Researcher: What is the target, and where on it does the nanobody sit?

Modeller: It is 8-oxo-dGTP diphosphatase from an unclassified Candidatus Omnitrophota bacterium, an enzyme of a type that clears oxidized nucleotides before they enter DNA. The site combines the N-terminal stretch M1 to V7, the loop after K39 with its acids E41, E42 and E44, the acidic residues D27, E34 and E57 around R23, and the segment from K77 to Y83. It therefore offers greasy patches ringed by charge, much of it negative. Every structure and every effect on binding discussed here is a computer estimate that no experiment has yet checked.

Researcher: These are the two sequences, each numbered sequentially from its first residue.
Target: MKPHLDVVAGLIKQGDKILISQRKENDTFGLLWEFPGGKIEEGESLEEALKREIKEELGVEIKSKKLIHTFEDETEKLKITVYLLEGEITKGKLQALECNNFAMVSLEKLKEFELAPVDKKILHFLQCNYKATPPEEN
Starting nanobody: QVQLAESGGGLVQPGGSLRLSCSASGGIFSSYVMGWYRQAPGKQRELVASISSGLPIRTNYADSVKGRFTISRDNVEKRVYLEMNNLKPEDTAVYYCNAINLRRDYWGQGTQVTVSS

This is the structural model for those sequences.
């Protein structure tokens, strides 16, 4: 039996690009990349939690959309549930406030980044279920 | 850094009750799943109870303590508690407070609980 951690993560898009952030060196899985997010505080909806975490970590405001999918994972010490929500940046300029770095990258290029373990499951899900939007007519 | 300090252990008769407390200092307490583990002589450390950092609120209990032990937390005072009722000799162990998230894993020094007539 293991303690259970629940977190939100954002599929935060701008056009074809997806926002990822890099963990600080001294954190567990330091310098690995992740879909940004974090804890859910008492009294928050999933959307409120994601908005707060993105503003704290990256300094921007987002419009959070509905839950896309829920991921279950397990480490030697923890059971983990990740609630993946869709979002868009609405205001502000990206800053690395609580992370080492950030990037806006296409879905295809995400596989070139060293992702944290649970974020690899998210990427696999996106590759199987999310396709590039067809170009609009010229 | 987070530092954890347990208190409330002691000697109690079978059927008695104890309340363990764990105070946390440093770090962001609300970002951790809090837990109580115990280790009896000659045995491995085992999870007794855990309580999540936020929503959904999740508690887990070892089968051997369900209905007798209750975990709770106070995020304002940065404390976690274990209410232990109807104690049995097999509950005798050193009890450890634990704080864990995806980034860190912290342990207290432990408090002895002895259930003996």

Modeller: In the starting model, the binder's R103 forms salt bridges with the target's D27 and E34, R58 does so with D6, and D105 with K77. I100 and L102 cover greasy surface including L78, L5 and I80, while V33 and S50 rest against P3.

Researcher: The first variant joins I28->W, S50->T, R58->E and R103->I. I28 has only slight contact with the target's K39, S50 packs against P3, R58 pairs with D6, and R103 holds D27, E34 and T28. What happens?

Modeller: It is predicted to bind far more weakly than the start, so none of the four is kept. The model finds no settled placement, so there are no new contacts to read. Two positive charges facing target acids are gone, which probably hurts, but the substitutions can't be separated.

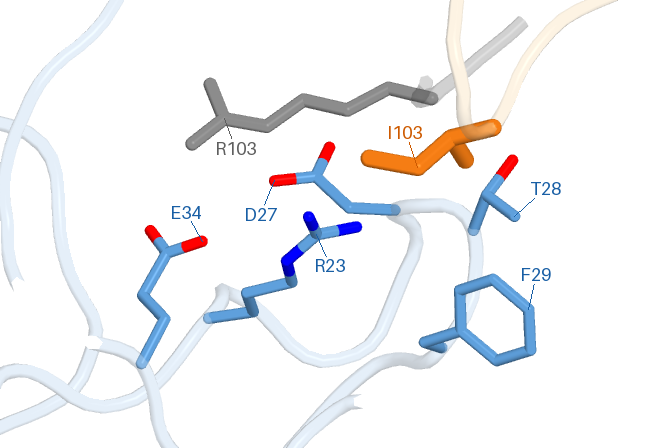
R103->I, with the old side chain gray, the new one orange and the target's R23, D27, T28, F29 and E34 blue; the variant is laid onto the earlier design's pose. Each close-up shows one of several predicted models, with close polar atoms joined by dashes; only those that persist from model to model count as bonds in the text.

Researcher: Next, S30->T, S31->K, S52->N and R103->K, again on the start. S31 packs on the target's K39, S30 and S52 have only marginal contact with K39 and H4, and R103 is the residue bridging D27 and E34.

Modeller: This variant falls far behind in the prediction, and the start remains the best design so far. Again no reliable pose emerges. One plausible problem is K31, which would put a positive charge near the target's K39, though the four changes came together.

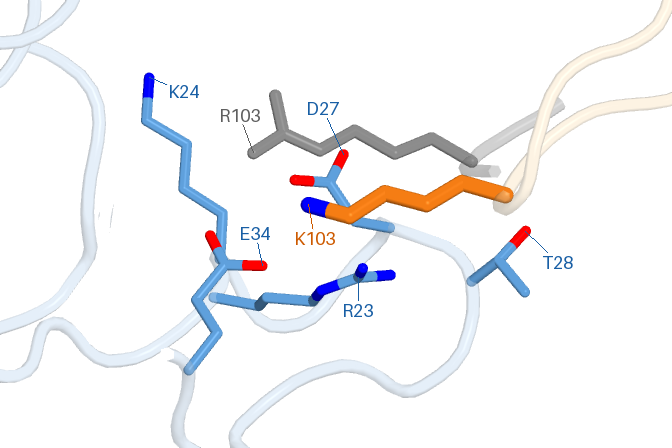
R103->K beside the target's R23, K24, D27, T28 and E34, laid onto the earlier design's pose.

Researcher: Now a single substitution, I57->K. I57 has no lasting contact with the target. Does a charge help there?

Modeller: Predicted binding is improved, and K57 is carried forward. The lysine packs on the target's E42 and forms a salt bridge with it, although R58 loses its packing on D6. Opposite charges meeting is the likely benefit.

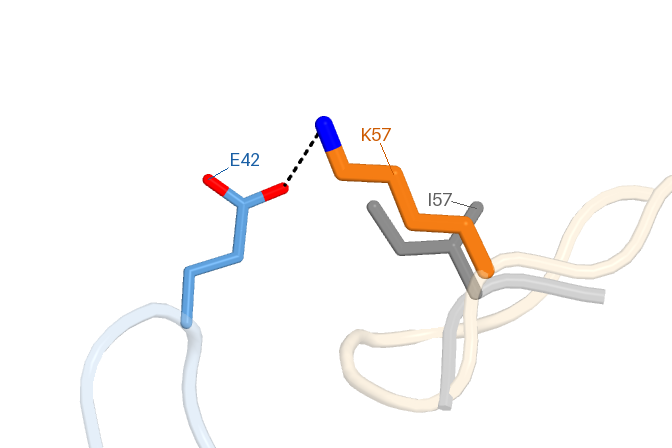
I57->K next to the target's E42.

Researcher: L102->V trims a greasy side chain. L102 packs on the target's L5, V7 and I80, and its backbone hydrogen-bonds to R23.

Modeller: The variant underperforms in silico, so L102 stays. V102 keeps L5, I80 and the R23 bond but no longer reaches V7. Elsewhere, the binder's L55 loses its backbone pairing with I40 and its packing on E42. The shorter side chain probably fills the greasy patch less well.

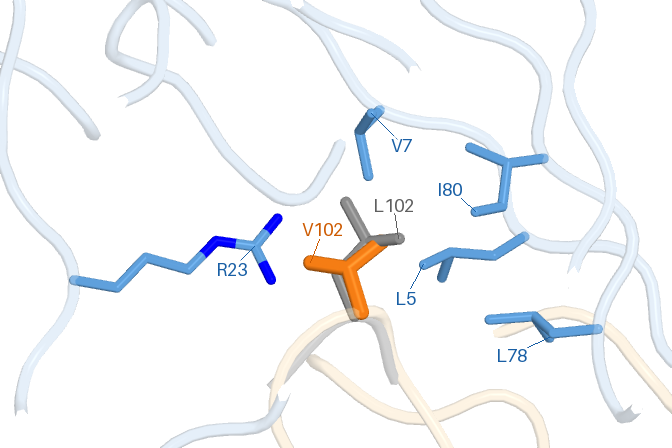
L102->V among the target's L5, V7, R23, L78 and I80.

Researcher: The next variant combines L55->Y, R103->K and R104->K. L55 pairs backbone to backbone with the target's I40 and packs on E42; R103 bridges D27, E34 and E57 and bonds to T28; R104 packs on N26 and bridges D27.

Modeller: It comes out ahead in the prediction, and all three substitutions are kept. Y55 now packs on I40. K103 keeps the T28 bonds and the E34 salt bridge and packs on R23 and D27, while K104 still bridges D27. Both lysines preserve the positive charge, which may be why the swaps are tolerated, but the gain can't be assigned to any one change.

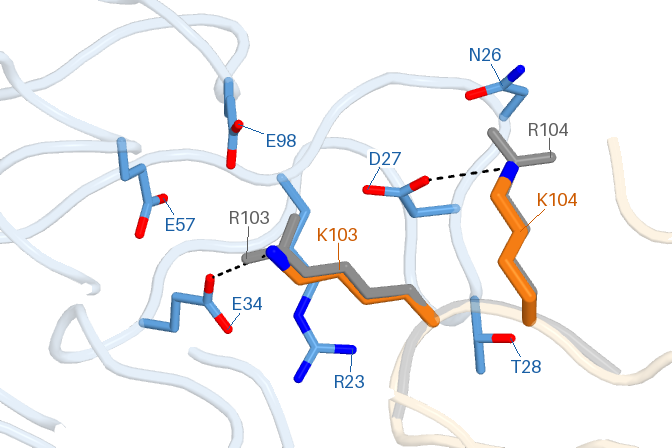
R103->K and R104->K near the target's R23, N26, D27, T28, E34, E57 and E98.

Researcher: What about R58->Q alone? R58 packs on the target's H4 and D6 and forms a salt bridge with D6.

Modeller: Predicted binding is sharply reduced, and R58 is retained. Q58 only grazes H4 and D6, and packing by N101 on L5 and by K103 on R23 also disappears. Glutamine is polar but uncharged, so it can't replace the salt bridge.

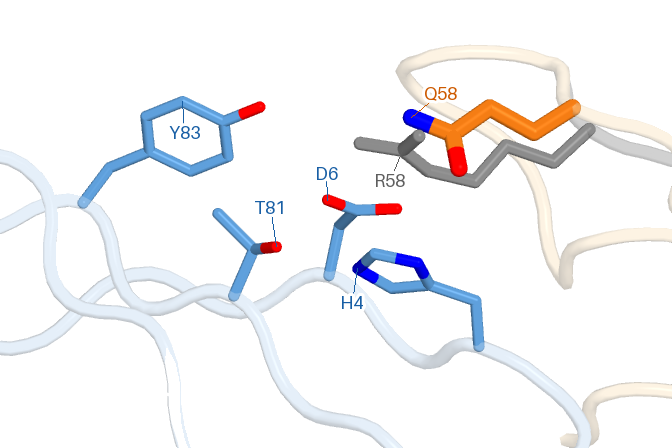
R58->Q beside the target's H4, D6, T81 and Y83.

Researcher: S53->D places an acid near the target's own E42. S53 has no steady contact.

Modeller: The variant outperforms the best design so far in silico, and D53 is carried forward. Its backbone pairs with that of E42, even though the two negative charges lie close together. The binder's S30 also gains a backbone bond to K39, plus a hydrogen bond and packing with E41. These added contacts may outweigh the repulsion.

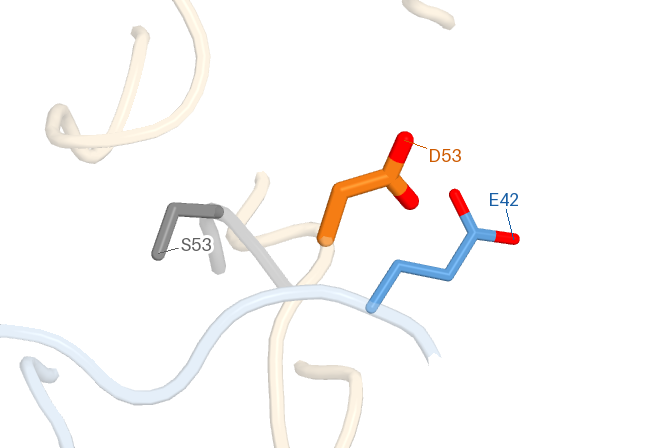
S53->D near the target's E42.

Researcher: Then S30->T, D53->S, R58->Y and K103->R together. S30 touches the target's K39 and E41, D53 pairs with E42, R58 bridges D6, and K103 holds T28, E34 and E57.

Modeller: This one is predicted to bind much more weakly, so all four are dropped. T30 barely meets K39, and S53 has no steady contact. Y58 packs on H4 and D6 and hydrogen-bonds to D6, while R103 bridges D27, E34 and E57 and bonds to the backbone of E98. Y55 loses L46. The losses around residues 30 and 53 may matter, but the blame can't be divided.

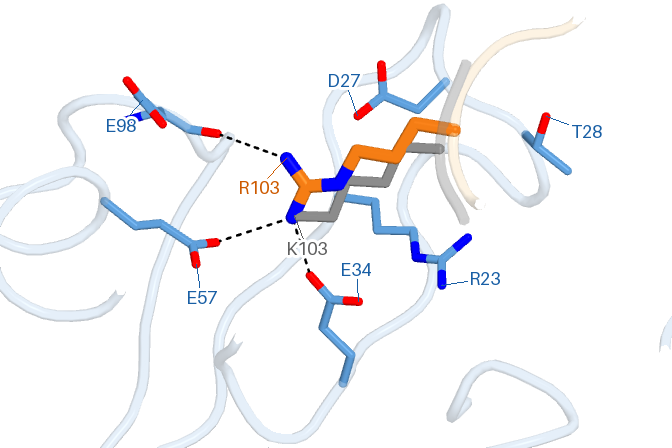
K103->R among the target's R23, D27, T28, E34, E57 and E98.

Researcher: G54->S, Y55->F and I100->A come next. G54 lies lightly against the loop from K39 to E42, Y55 packs on the target's I40 and L46, and I100 packs on P3, K77 and L78.

Modeller: Predicted binding drops by a wide margin, and the best design so far stands. S54 makes only faint contact with D6 and I40. F55 packs on I40 and pairs with its backbone but misses L46, and A100 barely meets L78. S30 trades its E41 contacts for a hydrogen bond to K39, and D53 loses its pairing with E42. Alanine's small size probably uncovers greasy surface, though three changes are mixed here.

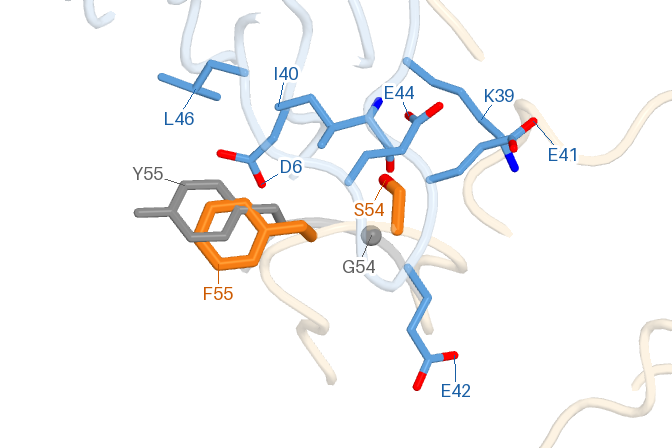
G54->S and Y55->F near the target's D6, K39, I40, E41, E42, E44 and L46.

Researcher: Does R58->Y work by itself? R58 packs on the target's H4 and bridges D6.

Modeller: By itself it is far behind in the prediction, and R58 stays. Y58 still packs on H4 but has no bond to D6. D53 gains packing on E42, while V33 loses P3. An aromatic ring suits H4, yet it can't supply the missing positive charge.

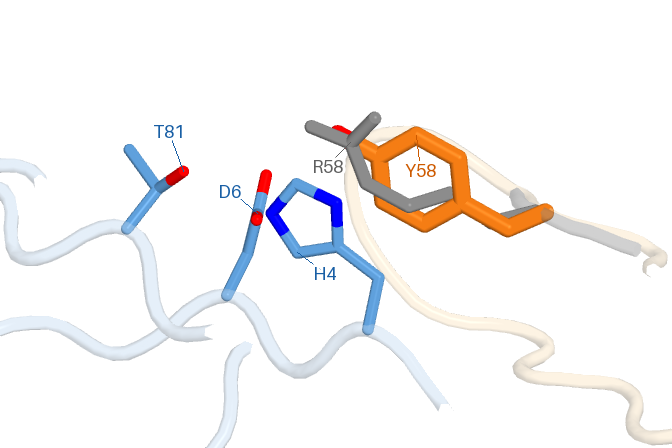
R58->Y beside the target's H4, D6 and T81.

Researcher: S50->G, D53->E and R58->Q are tried together. S50 packs on the target's P3, D53 pairs with E42's backbone, and R58 bridges D6.

Modeller: Much weaker binding is predicted, and none of the three is adopted. G50 just brushes P3, Q58 does the same with H4, and E53's backbone bonds to K39 instead of E42. L47 also loses K2, and P56 loses D6. Losing the D6 salt bridge is a likely contributor, but not an isolated one.

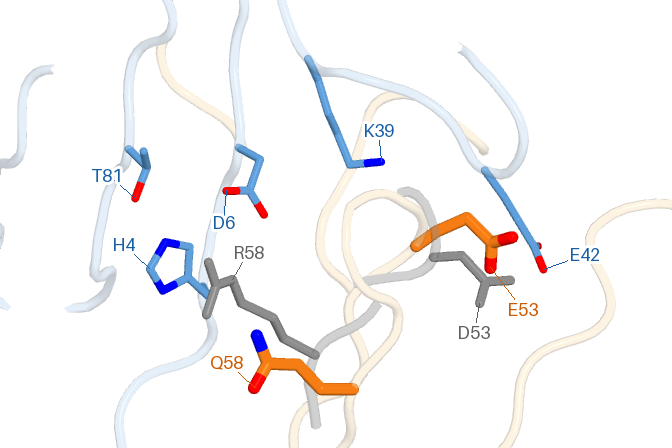
D53->E and R58->Q near the target's H4, D6, K39, E42 and T81.

Researcher: G54->Y adds a large ring where G54 only skims the target's K39, I40, E41 and E42.

Modeller: The variant comes out far behind in the prediction, so G54 remains. Y54 packs on E42, but S30 loses its contacts with E41 and D53 its backbone pairing with E42. The bulky ring probably disturbs its neighbours.

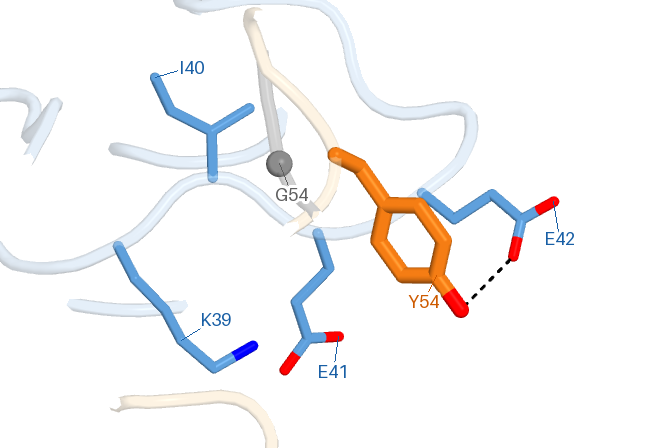
G54->Y beside the target's K39, I40, E41 and E42.

Researcher: S52->V replaces a small polar residue that lightly touches the target's H4 and K39.

Modeller: Predicted binding is reduced, and S52 is kept. V52 packs on K39, S30 loses its packing on E41, and D53's backbone switches from E42 to K39. These contacts are traded rather than simply lost, so the reason stays unclear.

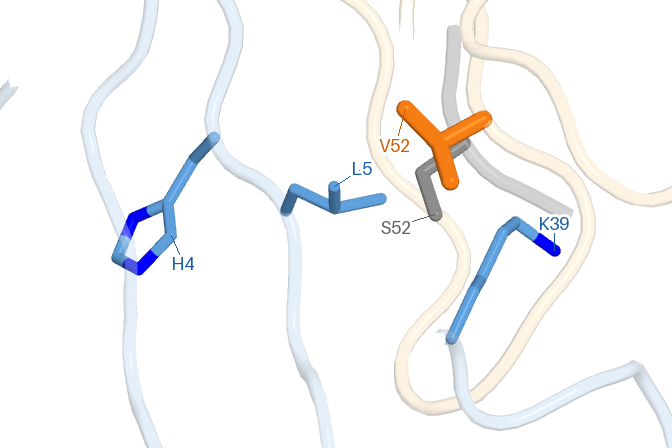
S52->V near the target's H4, L5 and K39.

Researcher: And S30->T alone? S30 makes a backbone bond to the target's K39, and it hydrogen-bonds to and packs on E41.

Modeller: It is predicted to bind more weakly, so S30 stays. T30 keeps the K39 bond but loses both E41 contacts, which may explain the drop. Threonine is still polar, so polarity alone doesn't secure that contact.

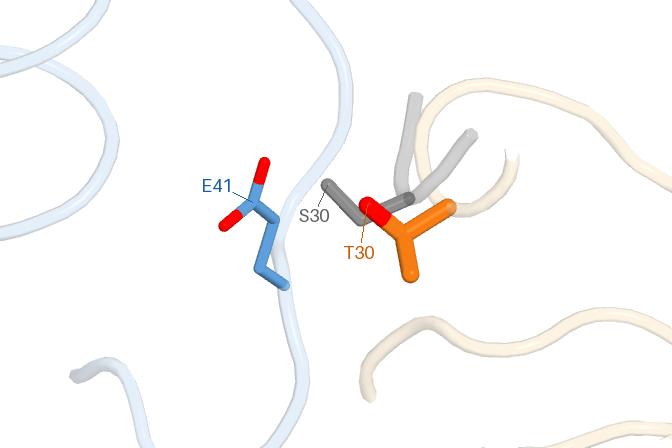
S30->T next to the target's E41.

Researcher: Next are Y32->H, G54->R, K104->Q and D105->Q. Y32 and G54 have light contacts around the target's K39 to E42, K104 bridges D27, and D105 bridges K77.

Modeller: Predicted binding is heavily reduced, and all four are rejected. H32 still only grazes K39, R54 packs on I40 and E41, Q104 has no steady contact, and Q105 barely meets K77. S30 loses E41, and D53 loses its pairing with E42. Removing two salt bridges is a reasonable suspect, though the variant doesn't isolate it.

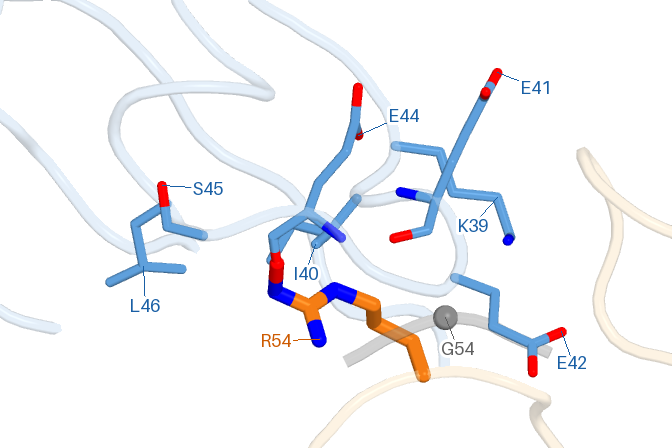
G54->R among the target's K39, I40, E41, E42, E44, S45 and L46.

Researcher: V33->M, D53->K and Y55->R follow. V33 packs on the target's P3 and L5, D53 pairs with E42's backbone, and Y55 packs on I40 and L46.

Modeller: The variant underperforms badly in silico, and the best design so far is unchanged. M33 adds H4 to its contacts, and K53 packs on E42 but loses the backbone pairing. R55 packs on I40 and pairs with its backbone but misses L46, while S30 loses its packing on E41. A charged residue may suit greasy L46 poorly, but the effects are entangled.

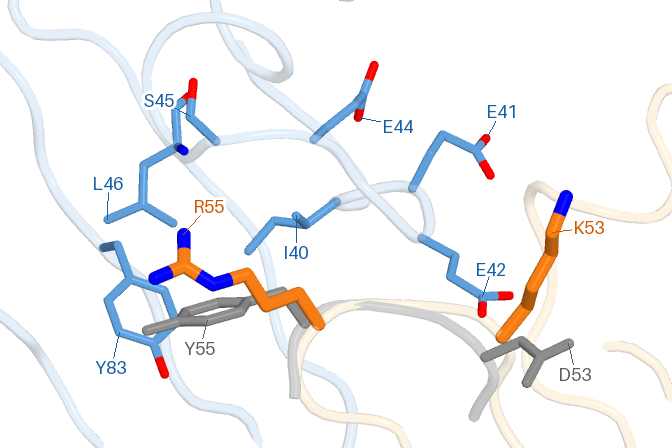
D53->K and Y55->R near the target's I40, E41, E42, E44, S45, L46 and Y83.

Researcher: Now S30->T, S52->V, P56->R and R58->Y in one variant. S30 touches the target's K39 and E41, S52 grazes H4 and K39, P56 packs on D6, and R58 bridges D6.

Modeller: This variant is predicted to bind more tightly, and all four substitutions are carried forward. R56 forms a salt bridge and a backbone bond with D6 and hydrogen-bonds to T81 and Y83. Y58 packs on H4 and D6 and hydrogen-bonds to D6. T30 keeps only its K39 bond, and V52 has light contacts. Y55 gains D6 and a backbone pairing with I40, while D53's backbone shifts from E42 to K39. R56 probably takes over the charge that R58 supplied, but P56->R was never tried alone.

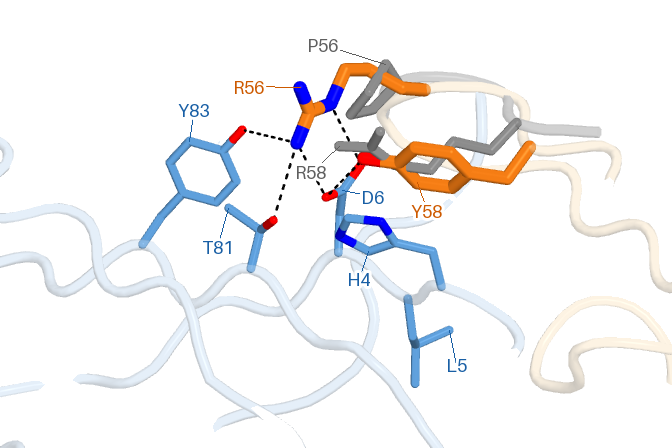
P56->R and R58->Y beside the target's H4, L5, D6, T81 and Y83.

Researcher: Y55->N is next. Y55 packs on the target's D6, I40, L46 and Y83 and pairs with I40's backbone.

Modeller: It falls behind in the prediction, so Y55 stays. N55 packs only on D6 and I40 and loses the backbone pairing. R56 loses its backbone bond to D6, although K57 regains a salt bridge with E42. Asparagine is smaller and not aromatic, so it probably covers less of the patch.

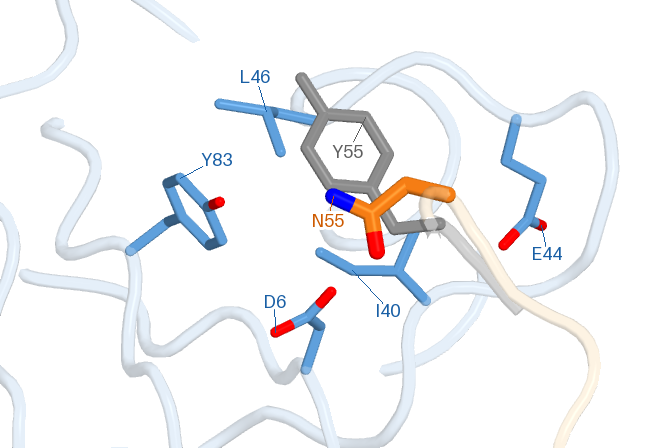
Y55->N near the target's D6, I40, E44, L46 and Y83.

Researcher: Which design is the overall best?

Modeller: It is the one that gained T30, V52, R56 and Y58, on top of D53, Y55, K57, K103 and K104. It is predicted to bind far more tightly than the start.
Final nanobody: QVQLAESGGGLVQPGGSLRLSCSASGGIFTSYVMGWYRQAPGKQRELVASIVDGYRKYTNYADSVKGRFTISRDNVEKRVYLEMNNLKPEDTAVYYCNAINLKKDYWGQGTQVTVSS

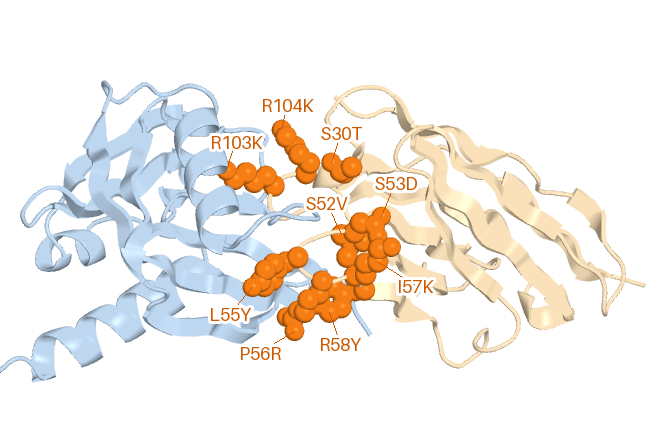
The whole final complex, with the target pale blue, the binder pale orange and the side chains that differ from the start as orange spheres.

Researcher: So what does this target want from a binder?

Modeller: The predictions favor positive charge facing its acids. Lysine works at 103 and 104, near D27, E34 and E57. D6 wants a positive partner too: R58 alone can't be replaced by glutamine or tyrosine, yet Y58 is accepted in the company of R56. K57 helped when it was added, but its E42 contact isn't steady in the final model. D105 answers the target's K77.

Researcher: And the greasy and tight spots?

Modeller: L102 is favored over valine against L5, V7 and I80. V33 and I100 also cover greasy surface, though their replacements were tested only in mixed variants. Position 55 favors a large aromatic residue that can reach I40 and L46; asparagine alone is worse, while phenylalanine and arginine appeared only in losing groups. Keep G54 small, since tyrosine there is strongly disfavored. D53 helps despite sitting near E42, apparently through its backbone bonds.

Researcher: What deserves caution?

Modeller: T30 and V52 each looked worse alone, yet belong to the best combination, so their value depends on context. Above all, avoid removing a charge that pairs with the target unless a neighbour can replace it.